Engineer: The surface this minibinder covers is mostly strands and neighbouring loops on a BACON domain-containing protein from Muribaculaceae.

The target sequence is MKTLTKGLLSLLCMAAMTACSEDDPAPGPDSMHLYTTESTVDATEGQIGVTIITNRSWTAEPQADWVKATPASGTEKGIHEVVLSYEANPDNTPRSCKVLFSGGSYTVTYTLNQKAN

The 64-residue starting binder is DNEEDEKLIEEYVDLAIEMLKNGISKEEVISRMLDMIWNNPEFDHAAIRRAIIRVIETVKAYKQ

Co-folded model of the target and the binder:
Amino acid sequence: MKTLTKGLLSLLCMAAMTACSEDDPAPGPDSMHLYTTESTVDATEGQIGVTIITNRSWTAEPQADWVKATPASGTEKGIHEVVLSYEANPDNTPRSCKVLFSGGSYTVTYTLNQKAN
Amino acid sequence: DNEEDEKLIEEYVDLAIEMLKNGISKEEVISRMLDMIWNNPEFDHAAIRRAIIRVIETVKAYKQ
């Protein structure tokens, strides 16, 4: 359920809001979804796309310094591709990076696994 | 209820197919279907994801 009150406050806000037109939130509850939640890549450096679907402004926040997200944020609803650029894994042990995708009240986690060198 | 959600998702899939048959572009079908799914109060967060993915996959597979 939306947090905004629809009763008397809505009536007063509707009169004022006819002057404000651009920043209406998308209808419905907050939504942030990953098309794919996990991937595994080779030890070499590279890039992989992550498809997100959201009706809110959003952010992408890698949890390790060997992954960068581009773009790291956006303001429009819809389907977006976030490119994760990752460094080569120098170790003979596989590693993982979680990437937090937040939209409205939801945070969902993508996991990028990288094979050992 | 999962059974009610899946029946409703099927209805959205059928609607997306009808829009495609009527010549609406894949991009426009997806855009309109996302808005309808987001506006439906019967879906919880997980059901929204399943519905959206099912619609996207249906539209991508459709031979126009």
């Amino acid at each position: 359920m939306k947090t905004l009150t629809k009763g008397l406050l809505s009536l007063l806000c509707m009169a004022a809001m006819t002057a404000c037109s651009e920043d209406d939130p998308a209808p419905g509850p907050d939504s942030m979804h990953l098309y794919t939640t996990e991937s595994t890549v080779d030890a070499t450096e590279g890039q992989i796309g992550v498809t997100i679907i959201t009706n809110r402004s959003w952010t992408a926040e890698p949890q390790a310094d060997w992954v960068k997200a581009t773009p790291a944020s956006g303001t429009e609803k819809g389907i977006h591709e976030v490119v994760l650029s990752y460094e080569a894994n120098p170790d003979n042990t596989p590693r993982s990076c979680k990437v937090l995708f937040s939209g409205g009240s939801y945070t969902v986690t993508y996991t990028l696994n990288q094979k050992a060198n | 209820d999962n059974e009610e959600d899946e029946k409703l998702i099927e209805e959205y899939v059928d609607l997306a197919i009808e829009m495609l048959k009527n010549g609406i572009s894949k991009e426009e079908v997806i855009s309109r279907m996302l808005d309808m799914i987001w506006n439906n109060p019967e879906f919880d967060h997980a059901a929204i994801r399943r519905a959206i993915i099912r619609v996207i996959e249906t539209v991508k597979a459709y031979k126009q």

How do they meet?

Analyst: Through the binder's second and third helices, which lie against the target's hydrophobic Ile53 and Ile79, the rings of His33 and Tyr35, and polar Ser31 and Lys77. All structures and binding effects here are computed predictions, not laboratory measurements.

Engineer: What does p.Ile30Leu/p.Glu57Asp do to the starting binder?

Analyst: It makes a far better predicted binder, which becomes the running best. In helix 2, Leu30 rests against target Ile79, which isoleucine only grazes. In helix 3, the shorter Asp57 keeps the hydrogen bond to target Tyr35 and also packs against it. The binder shifts, bringing its Trp38 onto target Ile53. A closer fit may explain the gain, but neither change can be credited alone.

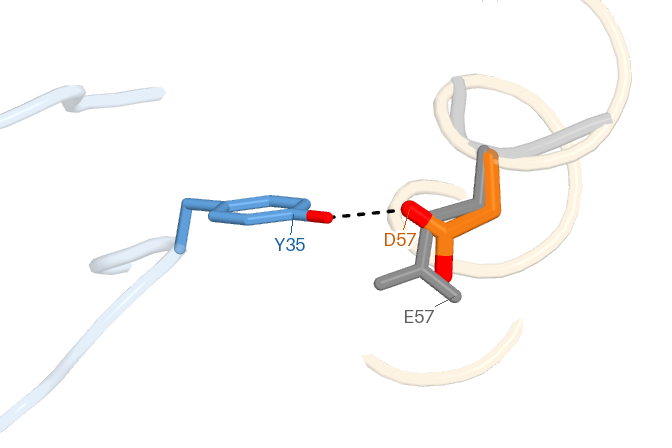
The change p.Glu57Asp beside target Tyr35, with the old binder overlaid on the new pose, the old side chain gray, the new orange and the target blue. Dashes in these pictures mark polar contacts in a single prediction; a bond that most other predictions lack is treated as absent in the text.

Engineer: Building on that, what about p.Leu8Glu/p.Arg49Gln?

Analyst: That is predicted to bind far worse. Arg49, in helix 3, hydrogen-bonds to the backbone of target Leu34 and Tyr35. The shorter glutamine stays against target His33 and bonds there instead, while binder Asn39 loses its bond to the target's Gly28 backbone. Position 8, in helix 1, makes no lasting contact either way, so the lost backbone bonds are the likelier cause.

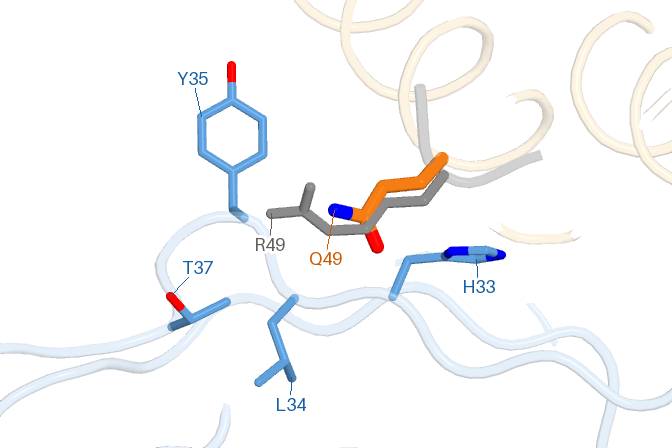
The change p.Arg49Gln with target His33, Leu34, Tyr35 and Thr37.

Engineer: How does p.Leu8Lys/p.Asp35Lys fare?

Analyst: It is a large predicted loss. Asp35, in helix 2, forms a salt bridge with target Lys77, whereas lysine brings a like charge and finds no steady partner. The binder moves, and the newly gained packing of its Leu30 and Trp38 disappears. Position 8 remains unengaged, which points toward the charge reversal.

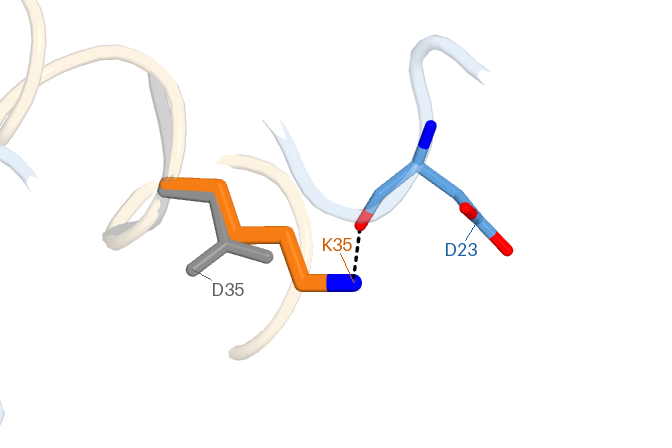
The change p.Asp35Lys with target Asp23, the old binder overlaid on the new pose.

Engineer: And p.Leu8Ile/p.Ile53Leu?

Analyst: That is expected to be a weaker binder. At binder position 53, in helix 3, both isomers lie against target Tyr35, and neither residue at position 8 holds a contact. The pose changes, but the contacts don't explain the loss.

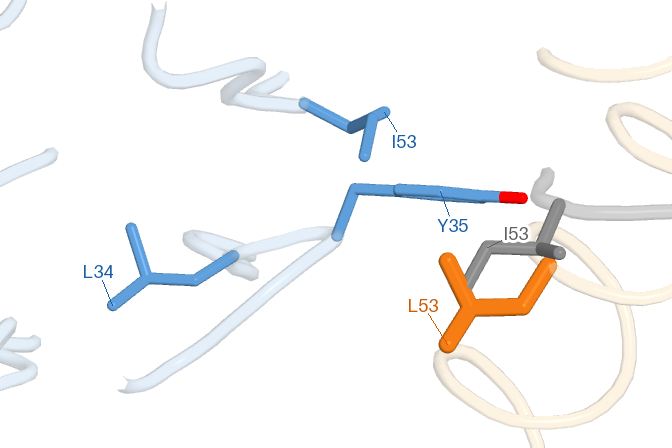
The binder change p.Ile53Leu with target Leu34, Tyr35 and Ile53.

Engineer: What comes of p.Asn40Glu?

Analyst: A predicted gain, carried forward in the running best. Neither side chain at this loop position touches the target consistently. As the binder resettles, its His45 gains a backbone hydrogen bond with target His33, while its Leu30 leaves target Ile79 and its Trp38 leaves target Ile53. The benefit may be indirect.

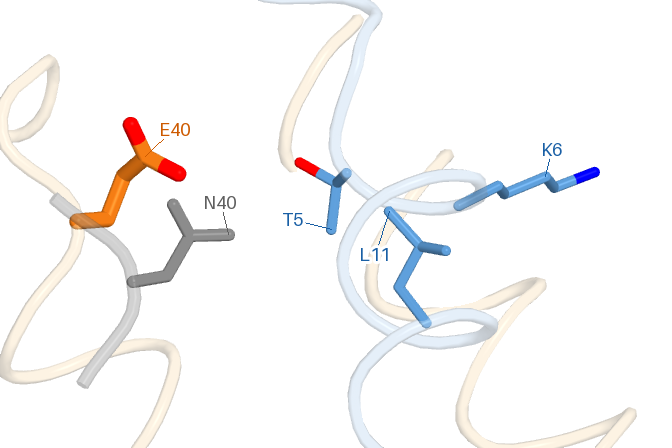
The change p.Asn40Glu with target Thr5, Lys6 and Leu11.

Engineer: The next step is p.Leu34His/p.Trp38Ala. What happens?

Analyst: It is predicted to be severely damaging. In the running best, these helix 2 residues cover a broad patch: Leu34 meets target Ile53 and Ile79, while Trp38 lies against target Thr54, Asn55 and Lys77 and hydrogen-bonds to Ser31. With polar histidine and tiny alanine, the binder cannot be placed reliably. Lost hydrophobic bulk is a plausible reason, though each change's share is unknown.

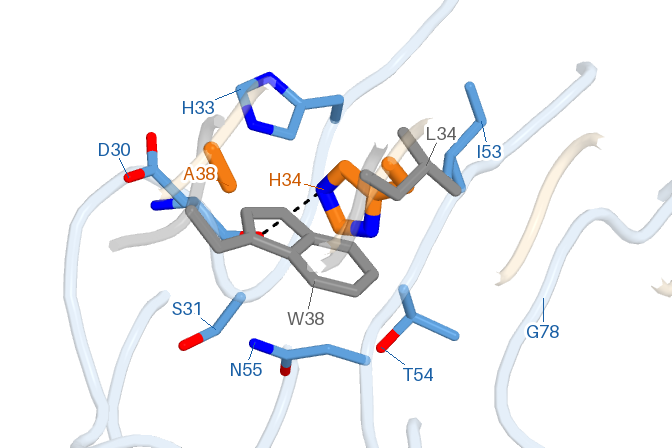
The changes p.Leu34His/p.Trp38Ala with target residues including Ser31, Ile53, Thr54 and Asn55.

Engineer: What about p.Tyr12Lys/p.His45Ile?

Analyst: It is a far poorer predicted binder. His45, in helix 3, hydrogen-bonds to target His33 and the Met32 backbone. Isoleucine still nestles against target Ser31, His33 and Tyr106 but makes none of those bonds, and binder Arg49 loses its bond to the target's Tyr35 backbone. Position 12, in helix 1, has no stable contact before or after.

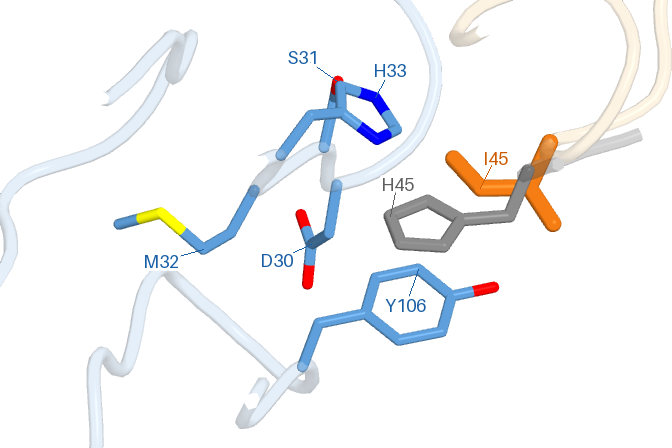
The change p.His45Ile with target Asp30, Ser31, Met32, His33 and Tyr106.

Engineer: And p.His45Ile by itself?

Analyst: It too is predicted to bind far worse, so this change suffices without the one at position 12. Isoleucine touches target Ser31 and His33, but the hydrogen bonds and the Tyr106 contact are gone. Binder Leu30 and Trp38 regain some packing, which apparently cannot replace the bonding of histidine's polar ring.

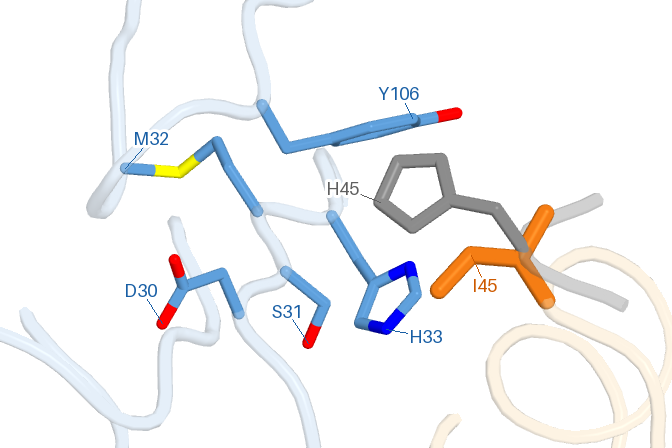
The lone change p.His45Ile with target Asp30, Ser31, Met32, His33 and Tyr106.

Engineer: Where does p.Leu8Phe/p.Arg49Leu land?

Analyst: At a large predicted loss. Binder position 8 trades packing against target Lys2 for a glancing touch on Lys6. Leu49 keeps contact with target His33, but its side chain cannot hydrogen-bond to the target backbone. Glutamine also loses those bonds, suggesting that arginine's reach and donor groups both matter, although neither replacement is tried alone.

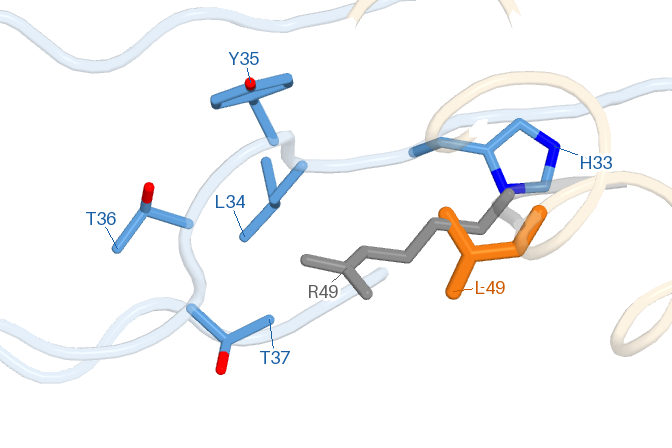
The change p.Arg49Leu with target His33 through Thr37.

Engineer: What does p.Leu8Asp/p.Trp38Tyr give?

Analyst: It is expected to be a much weaker binder. Asp8 loses the contact with target Lys2. Tyr38 gives up tryptophan's bond to target Ser31 and its contact with Lys77, yet packs widely and bonds to target His33 and the Ile53 backbone. These contacts don't readily explain so large a drop, and either change could contribute.

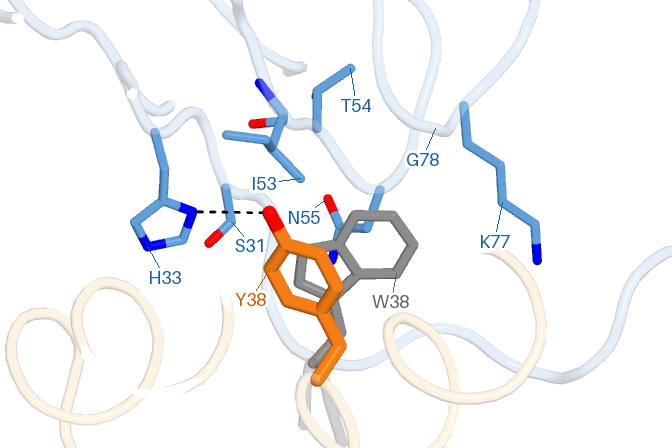
The change p.Trp38Tyr with target residues including Ser31, His33, Ile53 and Lys77.

Engineer: How about p.His45Val/p.Arg49Trp?

Analyst: That step is predicted to be highly damaging, and no dependable bound arrangement emerges. Binder His45 and Arg49 together bond to the target backbone at Met32, Leu34 and Tyr35. Nonpolar valine and bulky tryptophan probably cannot reproduce that pattern.

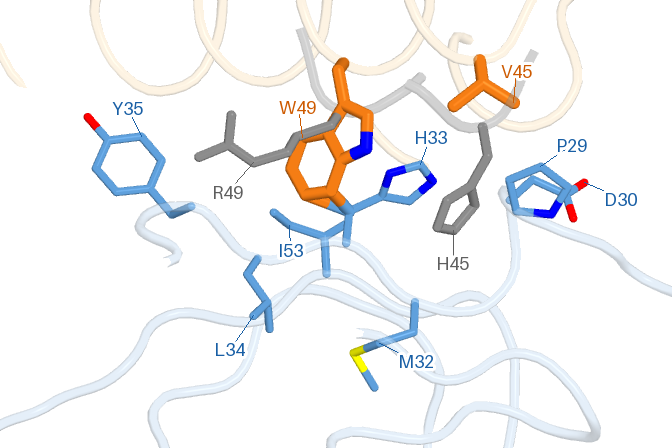
The changes p.His45Val/p.Arg49Trp with target residues including Met32, His33, Leu34 and Tyr35.

Engineer: And p.Ile52Glu/p.Ile56Val?

Analyst: The pair makes a poorer predicted binder. Both sit in helix 3. Glu52 adds a hydrogen bond to target His33 but puts a charged group where isoleucine meets target Ile53. The smaller Val56 keeps target Ile79 and loses Ile53. Binder Trp38 and His45 also lose their bonds to target Ser31 and Met32, respectively. This patch seems to prefer fuller hydrophobic cover.

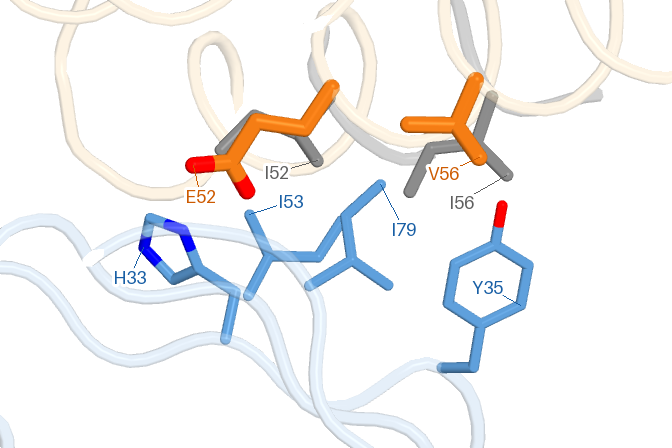
The changes p.Ile52Glu/p.Ile56Val with target His33, Tyr35, Ile53 and Ile79.

Engineer: What follows from p.Asp1Ser/p.Ile48Glu?

Analyst: It is predicted to be advantageous, and both changes join the running best. In helix 3, Ile48 only brushes target Ser31 and His33, whereas Glu48 hydrogen-bonds to both. At the binder's tip, Ser1 drops a faint contact with target Lys2. In the shifted pose, binder Leu30 returns to target Ile79, while His45 loses its packing on target Ser31 and its backbone bond with His33. A carboxylate facing two polar partners is the likely benefit, though it isn't isolated.

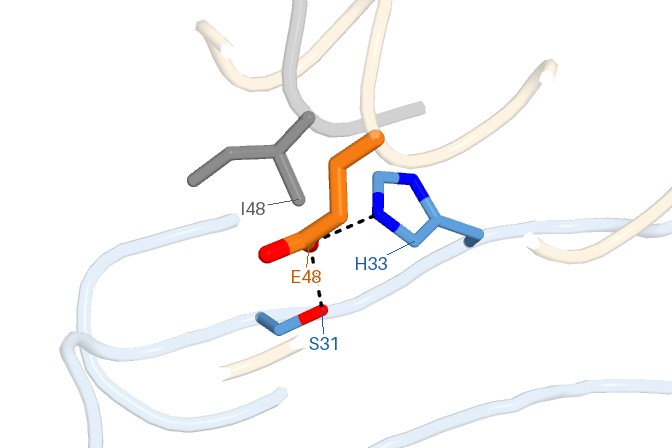
The change p.Ile48Glu with target Ser31 and His33.

Engineer: From there, what does p.Trp38Thr/p.Glu40Leu do?

Analyst: It is predicted to bind worse. Small Thr38 touches target Ser31 without the hydrogen bond and no longer reaches Thr54, Asn55 or Lys77. Leu40 only skims target Cys13 and replaces a glutamate favored earlier, so both changes may cost something.

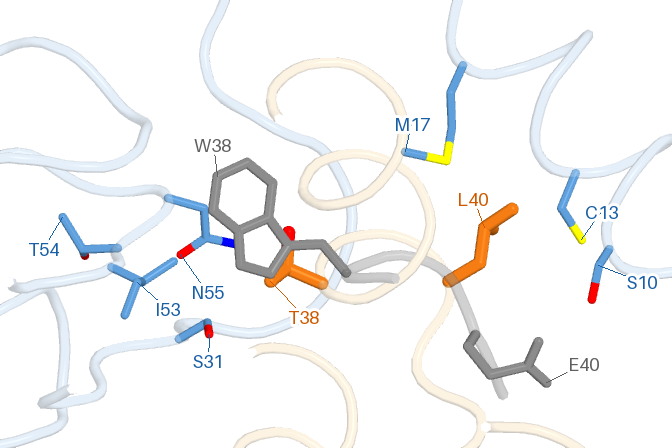
The changes p.Trp38Thr/p.Glu40Leu with target residues including Cys13, Ser31, Thr54 and Asn55.

Engineer: What about p.Tyr12Thr/p.Ile53Phe?

Analyst: A large predicted loss. Binder Ile53 contacts just target Tyr35, while phenylalanine spreads onto target His33, Leu34 and Ile53 too. The binder shifts, and its Leu30 and Asp57 lose their packing. Position 12 stays unengaged, so the ring may be crowding the interface, though threonine could also unsettle helix 1.

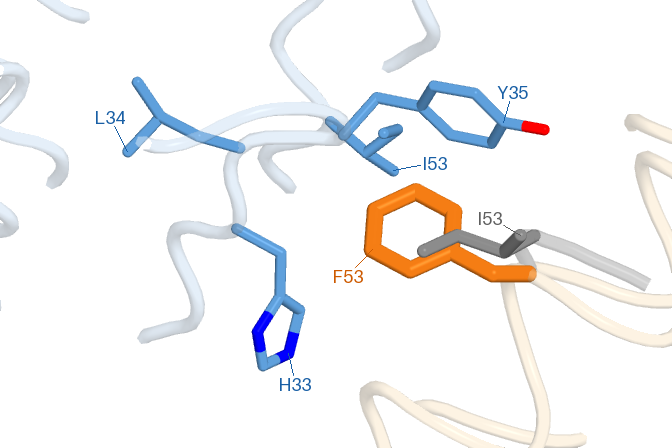
The binder change p.Ile53Phe with target His33, Leu34, Tyr35 and Ile53.

Engineer: And p.Glu11Tyr?

Analyst: It is predicted to be tolerated, with binding about the same, and the running best stands. Neither side chain at this helix 1 position engages the target steadily, which fits that result.

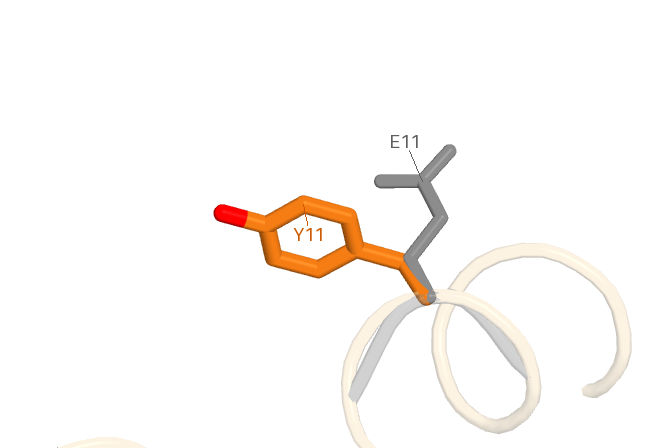
The change p.Glu11Tyr, the old binder overlaid on the new pose, with no target residue near enough to draw.

Engineer: Which design is best overall?

Analyst: The one carrying p.Asp1Ser/p.Ile30Leu/p.Asn40Glu/p.Ile48Glu/p.Glu57Asp, a far better predicted binder than the start, with a confidently modelled interface.

Its sequence is SNEEDEKLIEEYVDLAIEMLKNGISKEEVLSRMLDMIWNEPEFDHAAERRAIIRVIDTVKAYKQ

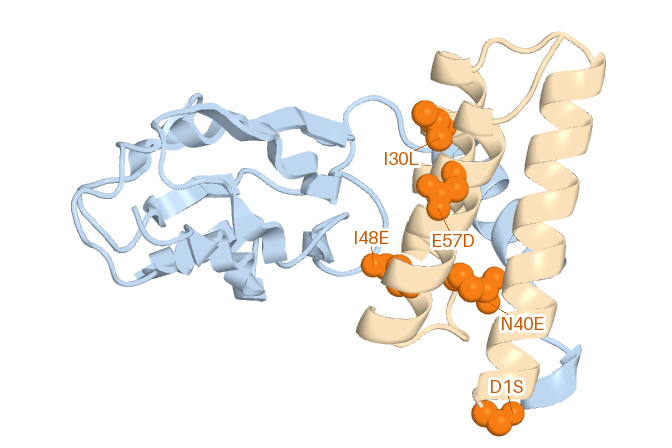
The whole final complex, with the target pale blue, the binder pale orange and side chains differing from the start as orange spheres.

Engineer: So what does this target want from a binder?

Analyst: The predictions favor aliphatic side chains over the target's Ile53 and Ile79, supplied by binder Leu30, Leu34, Ile52 and Ile56, with binder Ile53 and Asp57 against target Tyr35. Around that core they favor specific partners: an acid at binder position 35 for target Lys77, tryptophan at 38 spanning target Ser31, Thr54 and Asn55, histidine at 45 and arginine at 49 for the target's strand backbone, and glutamate at 48 for target Ser31 and His33. Glutamate is also preferred at binder position 40, without a clear contact to explain it.

They disfavor removing those backbone bonds, reversing the charge at 35, shrinking 38, putting polar groups at 34 or 52, and using leucine or phenylalanine at 53. Most of this rests on paired changes, with binder His45 and Glu40 the most directly supported. Extra contacts alone do not make a better predicted binder, so preserve the existing hydrogen bonds and packing when adding new ones.